The target is immunity protein 27 of a polymorphic toxin system from Pseudomonadota, possibly a single domain of it. The binder, a nanobody, was modelled against a site that combines strands, helical stretches and a glycine-rich loop.

Target sequence: MNRKPNIKEAVLIGNWIEKDGSVIQDSVCEQIQWLIDSYFKLIDVNGNNWSALYKNPDDGSYWELTYPKSHMHGGGPPTLQRISEDEAYNRYNVGSSQ

Starting nanobody: DVQLVESGGGLVNPGGSLRLSCAASGRTIAVRGMGWFRQAPGKEREFVVAIAPGGSTYDAVSLEGRFTISRDNAKNTVYLQINSLRPEDTAVYYCASLGLYVYLDDLDESDVKYWGQGTLVTVSS

This is the structural model for those sequences.
């Protein structure tokens, strides 16, 4: 789903759904996929935790991609959550501009 | 636009081992499921092995554990280790970047977001 977060959205929680006997990603998962592939700017990754920090290019807000249920078979669905600038700096290498 | 470039294919003897590499543009492998597929002559492309968010790995049951996926985040590279090579392993091997969620019981081509160009492995008979 190619949709930017509106001003009130602070978290996008992907979920698994059942379709025709299979488990597939929901529309929020598709939205998250589009945001991180095509719209948000990747700032940093934490590969050990399977997490990443992105920046919304329109308003400068920071968004963290995580897999809160990664203990589940298949790695579980993603969550993309707005975090504060302080949290971003504490968790990631938000480098100075070049 | 994510690009995946495989390397390391070639001619090998039966019983040998081979490591394929998949270099990714950007830092895709740090937060995405990744996998390997293969296509033998005259056959459909089939799932080989995948790594999911959280680090768990899954392989095709018929391959008897001879295929192992790993990643190196610093090099933004995914590897396929193939052991005990057999003539039936002759195929073009493809690196794959999976969707954000992939239910690993039924992996097929529809679960792949980005494909590599493939690298040929030939096992002499």
């Amino acid at each position: 789903m190619n949709r930017k977060p509106n001003i009130k959205e602070a978290v996008l929680i992907g979920n698994w759904i059942e379709k025709d006997g299979s488990v597939i990603q929901d529309s929020v998962c598709e939205q998250i996929q589009w945001l991180i592939d095509s719209y948000f700017k990747l700032i940093d990754v934490n590969g050990n935790n399977w997490s990443a920090l992105y920046k919304n290019p329109d308003d400068g807000s920071y968004w963290e991609l995580t897999y809160p249920k990664s203990h589940m078979h298949g790695g579980g669905p993603p969550t993309l959550q707005r975090i504060s600038e302080d949290e971003a700096y504490n968790r990631y290498n938000v480098g100075s501009s070049q | 636009d994510v690009q995946l470039v495989e390397s390391g294919g070639g001619l090998v003897n039966p019983g040998g081992s081979l490591r394929l590499s998949c270099a990714a543009s950007g830092r895709t492998i740090a937060v995405r499921g990744m996998g390997w597929f293969r296509q033998a002559p005259g056959k459909e492309r089939e799932f080989v092995v995948a790594i999911a968010p959280g680090g768990s790995t899954y392989d095709a049951v018929s391959l008897e554990g001879r295929f192992t996926i790993s990643r190196d985040n610093a090099k933004n590279t995914v590897y396929l280790q193939i052991n005990s090579l057999r003539p039936e392993d002759t195929a073009v091997y493809y690196c794959a970047s999976l969707g954000l969620y992939v239910y690993l019981d039924d992996l097929d081509e529809s679960d792949v977001k980005y494909w590599g160009q493939g690298t040929l492995v030939t096992v002499s008979s």

Nanobody residues are numbered sequentially along the chain, not by an antibody scheme. Every structure and effect described here was computed, and none was measured.

## Round 1: Leu100Tyr

Leu100, in the binder's CDR3, lay against the target's Ile32, Gln33, Ile36 and Pro78, with a backbone hydrogen bond to Gln33. The predicted effect of tyrosine was strongly negative, and the starting design remained the running best. The variant could not be placed reliably, so no contacts explain the result. The loop, as it then stood, may have been unable to accommodate the ring.

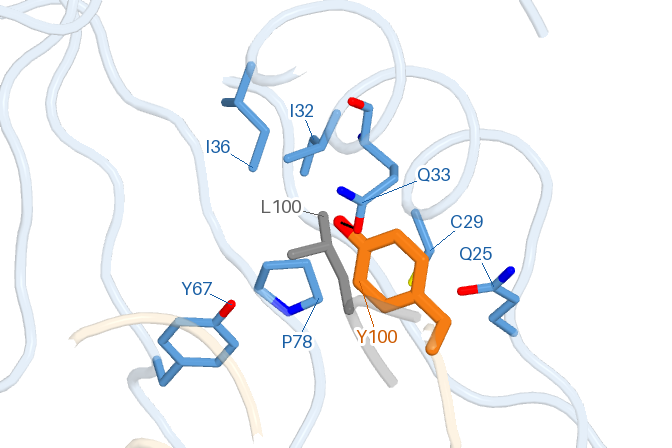
Leu100Tyr near target Ile32, Gln33, Ile36 and Pro78, with the old side chain gray, the new one orange and target residues blue. In every panel, a dashed line is a polar contact in that particular model; a bond that most other predictions lack is treated as absent in the text.

## Round 2: Leu104Phe

Further along CDR3, Leu104 rested on the target's Gly74. Phenylalanine was predicted to be tolerated, with no real gain, and was not kept. It held the Gly74 contact and made a backbone hydrogen bond to target His73, while binder Pro53 lost target Gly75. The larger side chain apparently found little extra surface to cover.

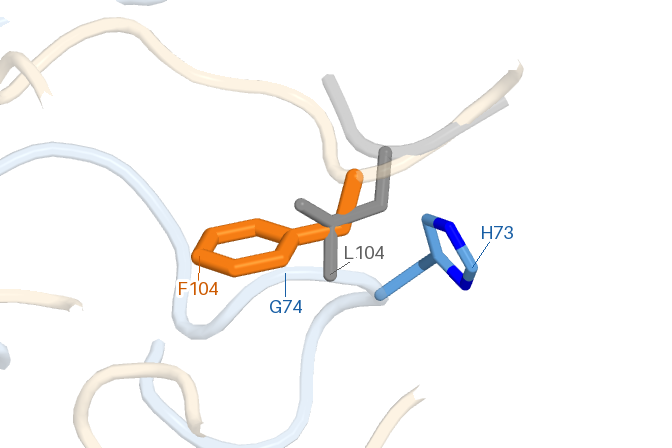
Leu104Phe with target His73 and Gly74.

## Round 3: Val102Pro

The binder's Val102, also in CDR3, only grazed target Gly74. Proline was predicted to strengthen binding, and this design became the running best. Pro102 settled against the target's Trp16, Val23 and Ile24, although binder Tyr58 lost touch with target His73. Proline probably suited this hydrophobic strand surface, and its restricted backbone may also have steadied the loop.

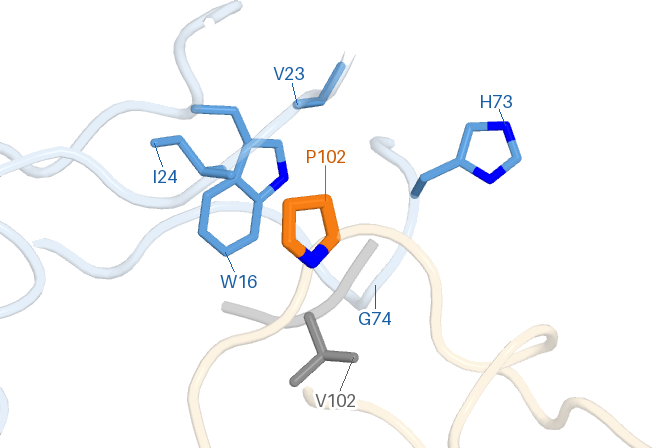
Val102Pro with target Trp16, Val23, Ile24, His73 and Gly74.

## Round 4: Leu104Phe

With Pro102 in place, the binder's Leu104, still lying on target Gly74, was again changed to phenylalanine. The computed effect was neutral, and leucine stayed. Phe104 touched the same glycine. Elsewhere, binder Tyr58 regained target His73 and binder Lys113 formed a salt bridge with target Asp37, while binder Pro53 lost target Gly75. These shifts brought no evident net benefit.

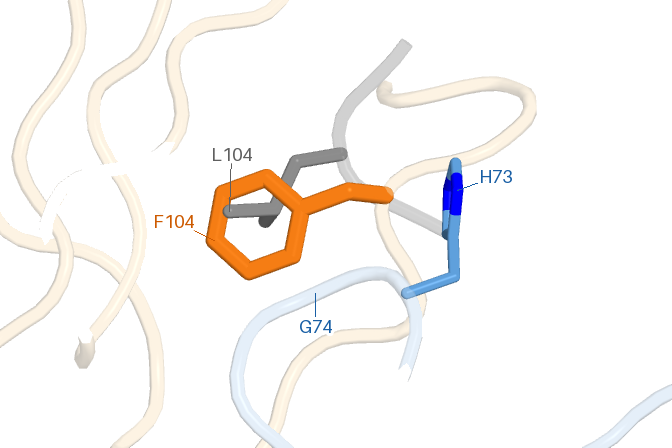
Leu104Phe beside target His73 and Gly74.

## Round 5: Leu100Val

In the running best, the binder's Leu100 touched target Gln33, Tyr67 and Pro78. Valine ranked lower and was dropped. It kept Pro78 and met the target's Trp16 and Cys29, but no longer reached Gln33 or Tyr67. A short, beta-branched side chain probably filled this space less well.

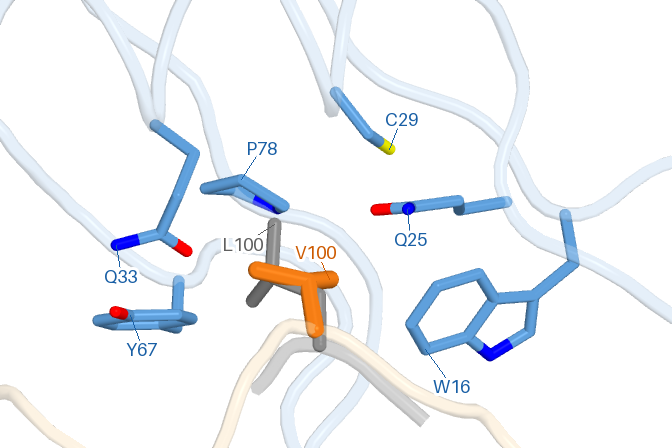
Leu100Val among target Trp16, Cys29, Gln33, Tyr67 and Pro78.

## Round 6: Tyr101Thr and Leu104Phe

Two CDR3 changes came together. The binder's Tyr101 by now only brushed target Trp16 and Gly74, while Leu104 lay on Gly74. The pair was computed to be favorable, and both were carried forward.

Thr101 was just as marginal a contact as the tyrosine. Phe104 kept Gly74 and made a backbone hydrogen bond to target His73. The binder's Tyr58 and Asp105 also met His73, and binder Asn73 reached target Gly47, while binder Pro53 lost target Gly75. Removing an underused ring may have let the loop settle. Since Phe104 alone had been neutral and Thr101 was never tried alone, the gain could belong to threonine or to the combination.

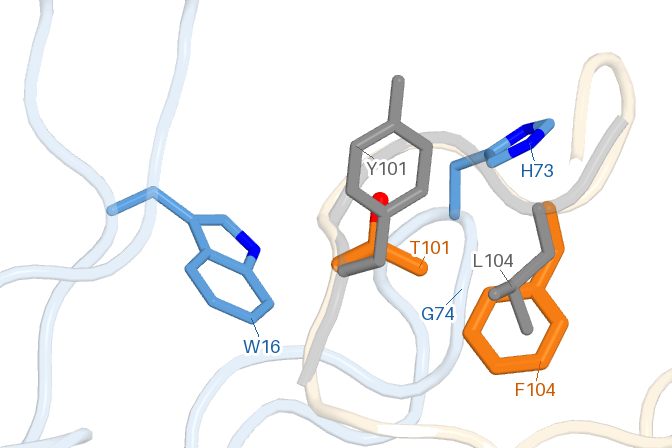
Tyr101Thr and Leu104Phe with target Trp16, His73 and Gly74.

## Round 7: Pro53Phe

Pro53, in the binder's CDR2, sat against the target's Trp50 and Tyr67. Phenylalanine was predicted to be severely damaging, so proline was retained. No trustworthy binding arrangement emerged, which leaves the cause uncertain. The ring may have been too large for the spot, or the loop may have depended on proline's backbone shape.

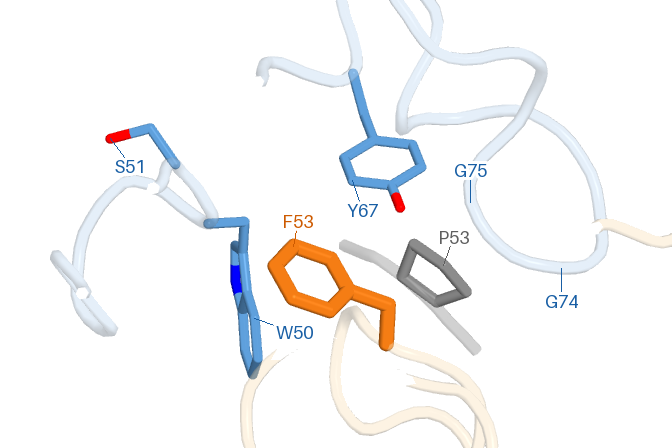
Pro53Phe near target Trp50, Tyr67, Gly74 and Gly75.

## Round 8: Pro102Ala

The binder's Pro102 was in contact with target Trp16 and Val23. Alanine was predicted to weaken binding and was not adopted. It merely skimmed the target's Trp16 and Gly74, and new hydrogen bonds from binder Leu100 and Asp105 did not compensate. Valine had also made little contact here, which suggests that proline's shape mattered more than hydrophobicity alone.

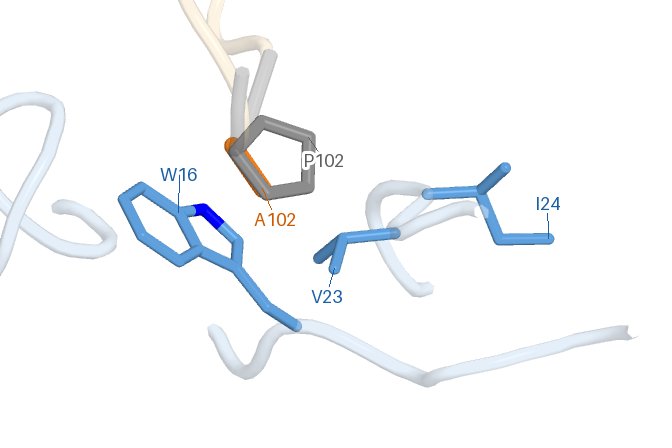
Pro102Ala with target Trp16, Val23 and Ile24.

## Round 9: Ala30Met

In the binder's CDR1, Ala30 leaned on target Val45. Methionine ranked about level with the running best, which kept its alanine. The longer side chain made only glancing contact with the target's Val45, Gly47 and Trp50, so it seems to have found no pocket. Binder Asn73 gained a hydrogen bond to target Asn48, while binder Arg27 lost its bond to the backbone of target Ile43.

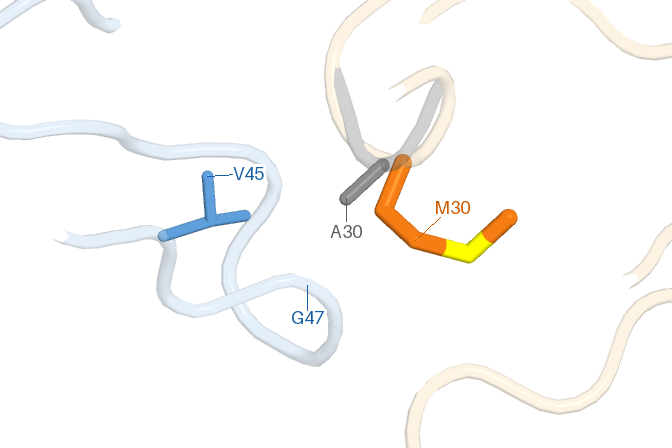
Ala30Met beside target Val45 and Gly47.

## Round 10: Arg32Tyr

Arg32, also in CDR1, formed a salt bridge with the target's Asp37. Tyrosine left predicted binding essentially unchanged and was not carried forward. It lay against target Ile36 and Asp37 and hydrogen-bonded to the latter. Meanwhile binder Arg27 left the target's Ile43, Asp44 and Val45 to pair with Asp37, and binder Thr28 met target Leu42 and Val45. This rearrangement may have made up for the missing charge.

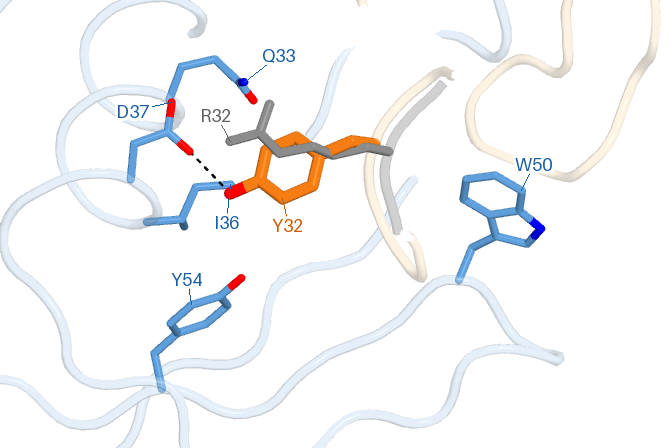
Arg32Tyr with target Gln33, Ile36, Asp37, Trp50 and Tyr54.

## Round 11: Tyr58Phe

The binder's Tyr58, on the CDR2 side, touched target His73 and hydrogen-bonded to the backbone of target Gly74. Phenylalanine was computed to be unfavorable, and tyrosine stayed. Phe58 had only faint contact with Gly74, and binder Asp105 lost its contact with His73, although binder Pro102 gained a backbone hydrogen bond with Gly74. The two side chains differ only by a hydroxyl, so that group probably anchored the ring to the glycine-rich loop.

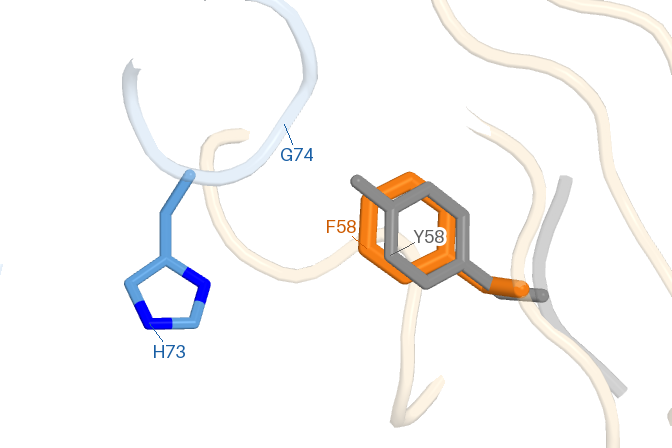
Tyr58Phe with target His73 and Gly74.

## Round 12: Phe104Tyr

The binder's Phe104 rested on target Gly74, with a backbone hydrogen bond to target His73. Tyrosine was predicted to make little difference, so the running best was unchanged. Both interactions persisted, and the hydroxyl found no partner on the target. Leucine, phenylalanine and tyrosine all seemed able to cover this glycine.

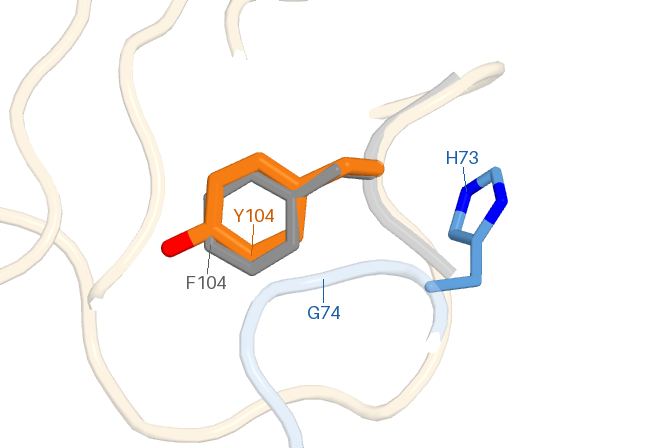
Phe104Tyr next to target His73 and Gly74.

## Round 13: Gly55Pro

Gly55, in the binder's CDR2, lay just within reach of target Trp50. Proline ranked far lower and was discarded. It did touch the target's Trp50 and Ser70, and some contacts appeared elsewhere. However, binder Ile51 lost Trp50, and in CDR1, Arg27 lost its hydrogen bond to target Ile43 and Ala30 left target Val45. Glycine allows backbone angles that proline cannot adopt, so the change may have distorted CDR2 and shifted the binder.

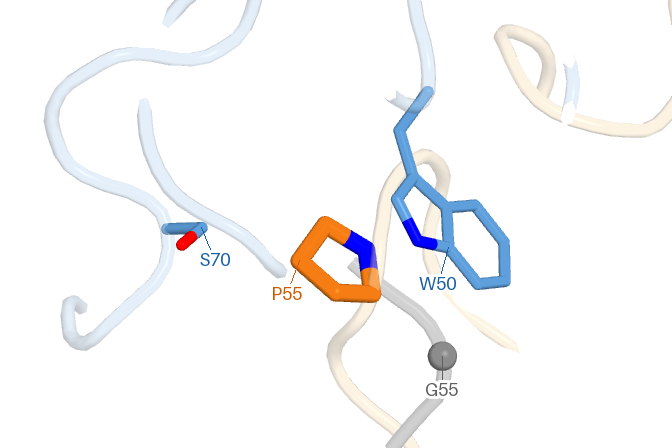
Gly55Pro with target Trp50 and Ser70.

## Round 14: Leu100Tyr

The binder's Leu100, now touching target Cys29, Gln33 and Pro78, was changed to tyrosine once more. The change was predicted to be advantageous and gave a new running best. Tyr100 fitted among the target's Trp16, Gln33, Tyr67 and Pro78 and hydrogen-bonded to Tyr67. That fit apparently outweighed losses elsewhere, including binder Lys113's salt bridge with target Asp37 and binder Pro53's contact with target Trp50.

The same change had been very unfavorable in round 1. Since then CDR3 had acquired Thr101, Pro102 and Phe104, which may have repositioned the loop to admit the ring, though which of them mattered is unknown.

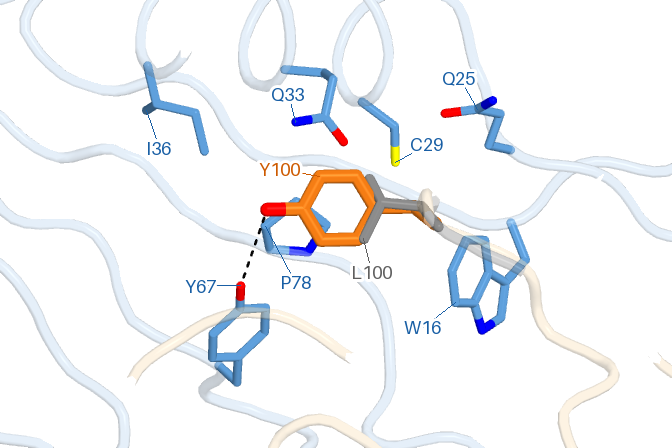
Leu100Tyr among target Trp16, Cys29, Gln33, Tyr67 and Pro78.

## Round 15: Tyr100Lys

Lysine replaced the binder's Tyr100, which contacted target Trp16, Gln33, Tyr67 and Pro78 and hydrogen-bonded to Tyr67. The predicted effect was sharply negative, and tyrosine was kept. The modelled complex was too uncertain to read contacts from. A flexible, charged side chain would plausibly be a poor match for these largely nonpolar surroundings.

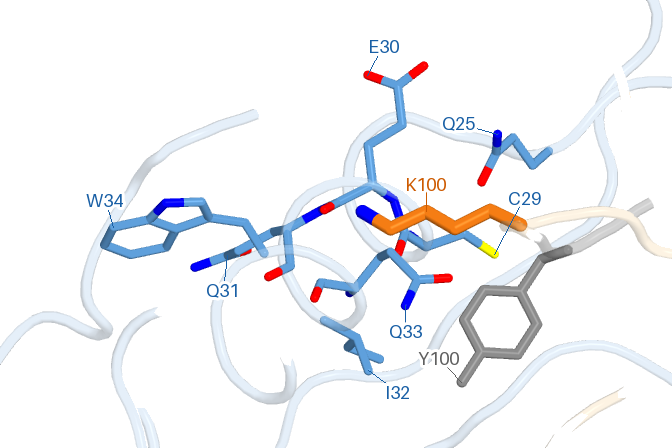
Tyr100Lys laid onto the earlier design's pose, near target Gln25, Cys29, Ile32 and Gln33.

## Round 16: Tyr100His

Histidine was then tried in place of the binder's Tyr100, with its contacts to target Trp16, Gln33, Tyr67 and Pro78. It was predicted to weaken binding greatly and was not kept. Yet His100 touched the same residues and hydrogen-bonded to both Gln33 and Tyr67, while binder Tyr58 lost some contact with target Gly74. The contacts do not explain so large a drop. A smaller, more polar ring may cost more to bury and fill the space less well.

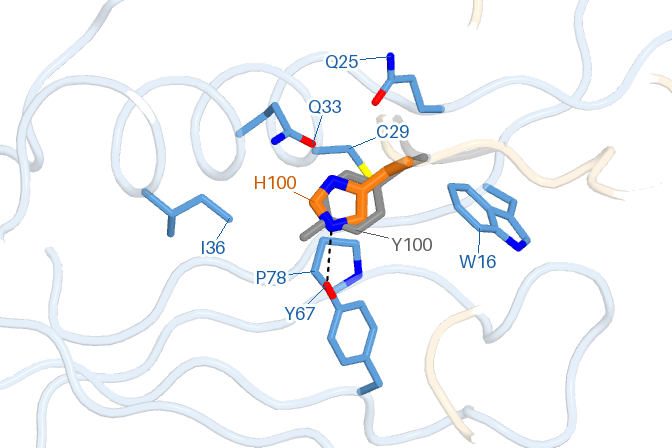
Tyr100His among target Trp16, Gln33, Tyr67 and Pro78.

## The final design and what the predictions favor

The best design overall came from round 14, carrying Leu100Tyr, Tyr101Thr, Val102Pro and Leu104Phe, all in CDR3. It ranked far higher than the start, and its interface was predicted with confidence.

Final sequence: DVQLVESGGGLVNPGGSLRLSCAASGRTIAVRGMGWFRQAPGKEREFVVAIAPGGSTYDAVSLEGRFTISRDNAKNTVYLQINSLRPEDTAVYYCASLGYTPYFDDLDESDVKYWGQGTLVTVSS

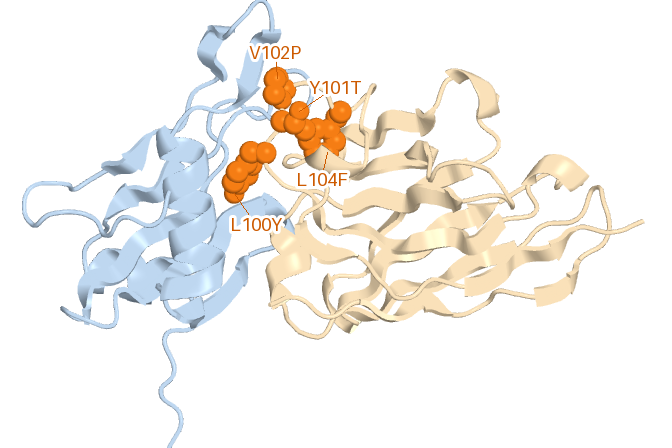
The final complex, with the target pale blue, the binder pale orange and side chains that differ from the start as orange spheres.

In CDR3, the predictions favor proline at 102 against the target's Trp16, Val23 and Ile24. They favor tyrosine at 100, between target Trp16, Gln33, Tyr67 and Pro78, but only in the remodelled loop. Threonine suited 101 when paired with Phe104, while 104 itself accepted several large side chains over target Gly74.

On the CDR2 side, they favor keeping Pro53, Gly55 and Tyr58, whose hydroxyl appears to hold the target's glycine-rich loop. The binder's Val31, Ile51 and Arg71 covered target Trp50, and Arg27 paired with target Asp44, though none of these was varied. Binder Arg32 paired with target Asp37, but tyrosine did about as well there, and extra length at 30 added nothing.

The predictions argue against valine, lysine or histidine at binder position 100, alanine at 102, a bulky ring at 53, proline at 55 and removing the hydroxyl at 58.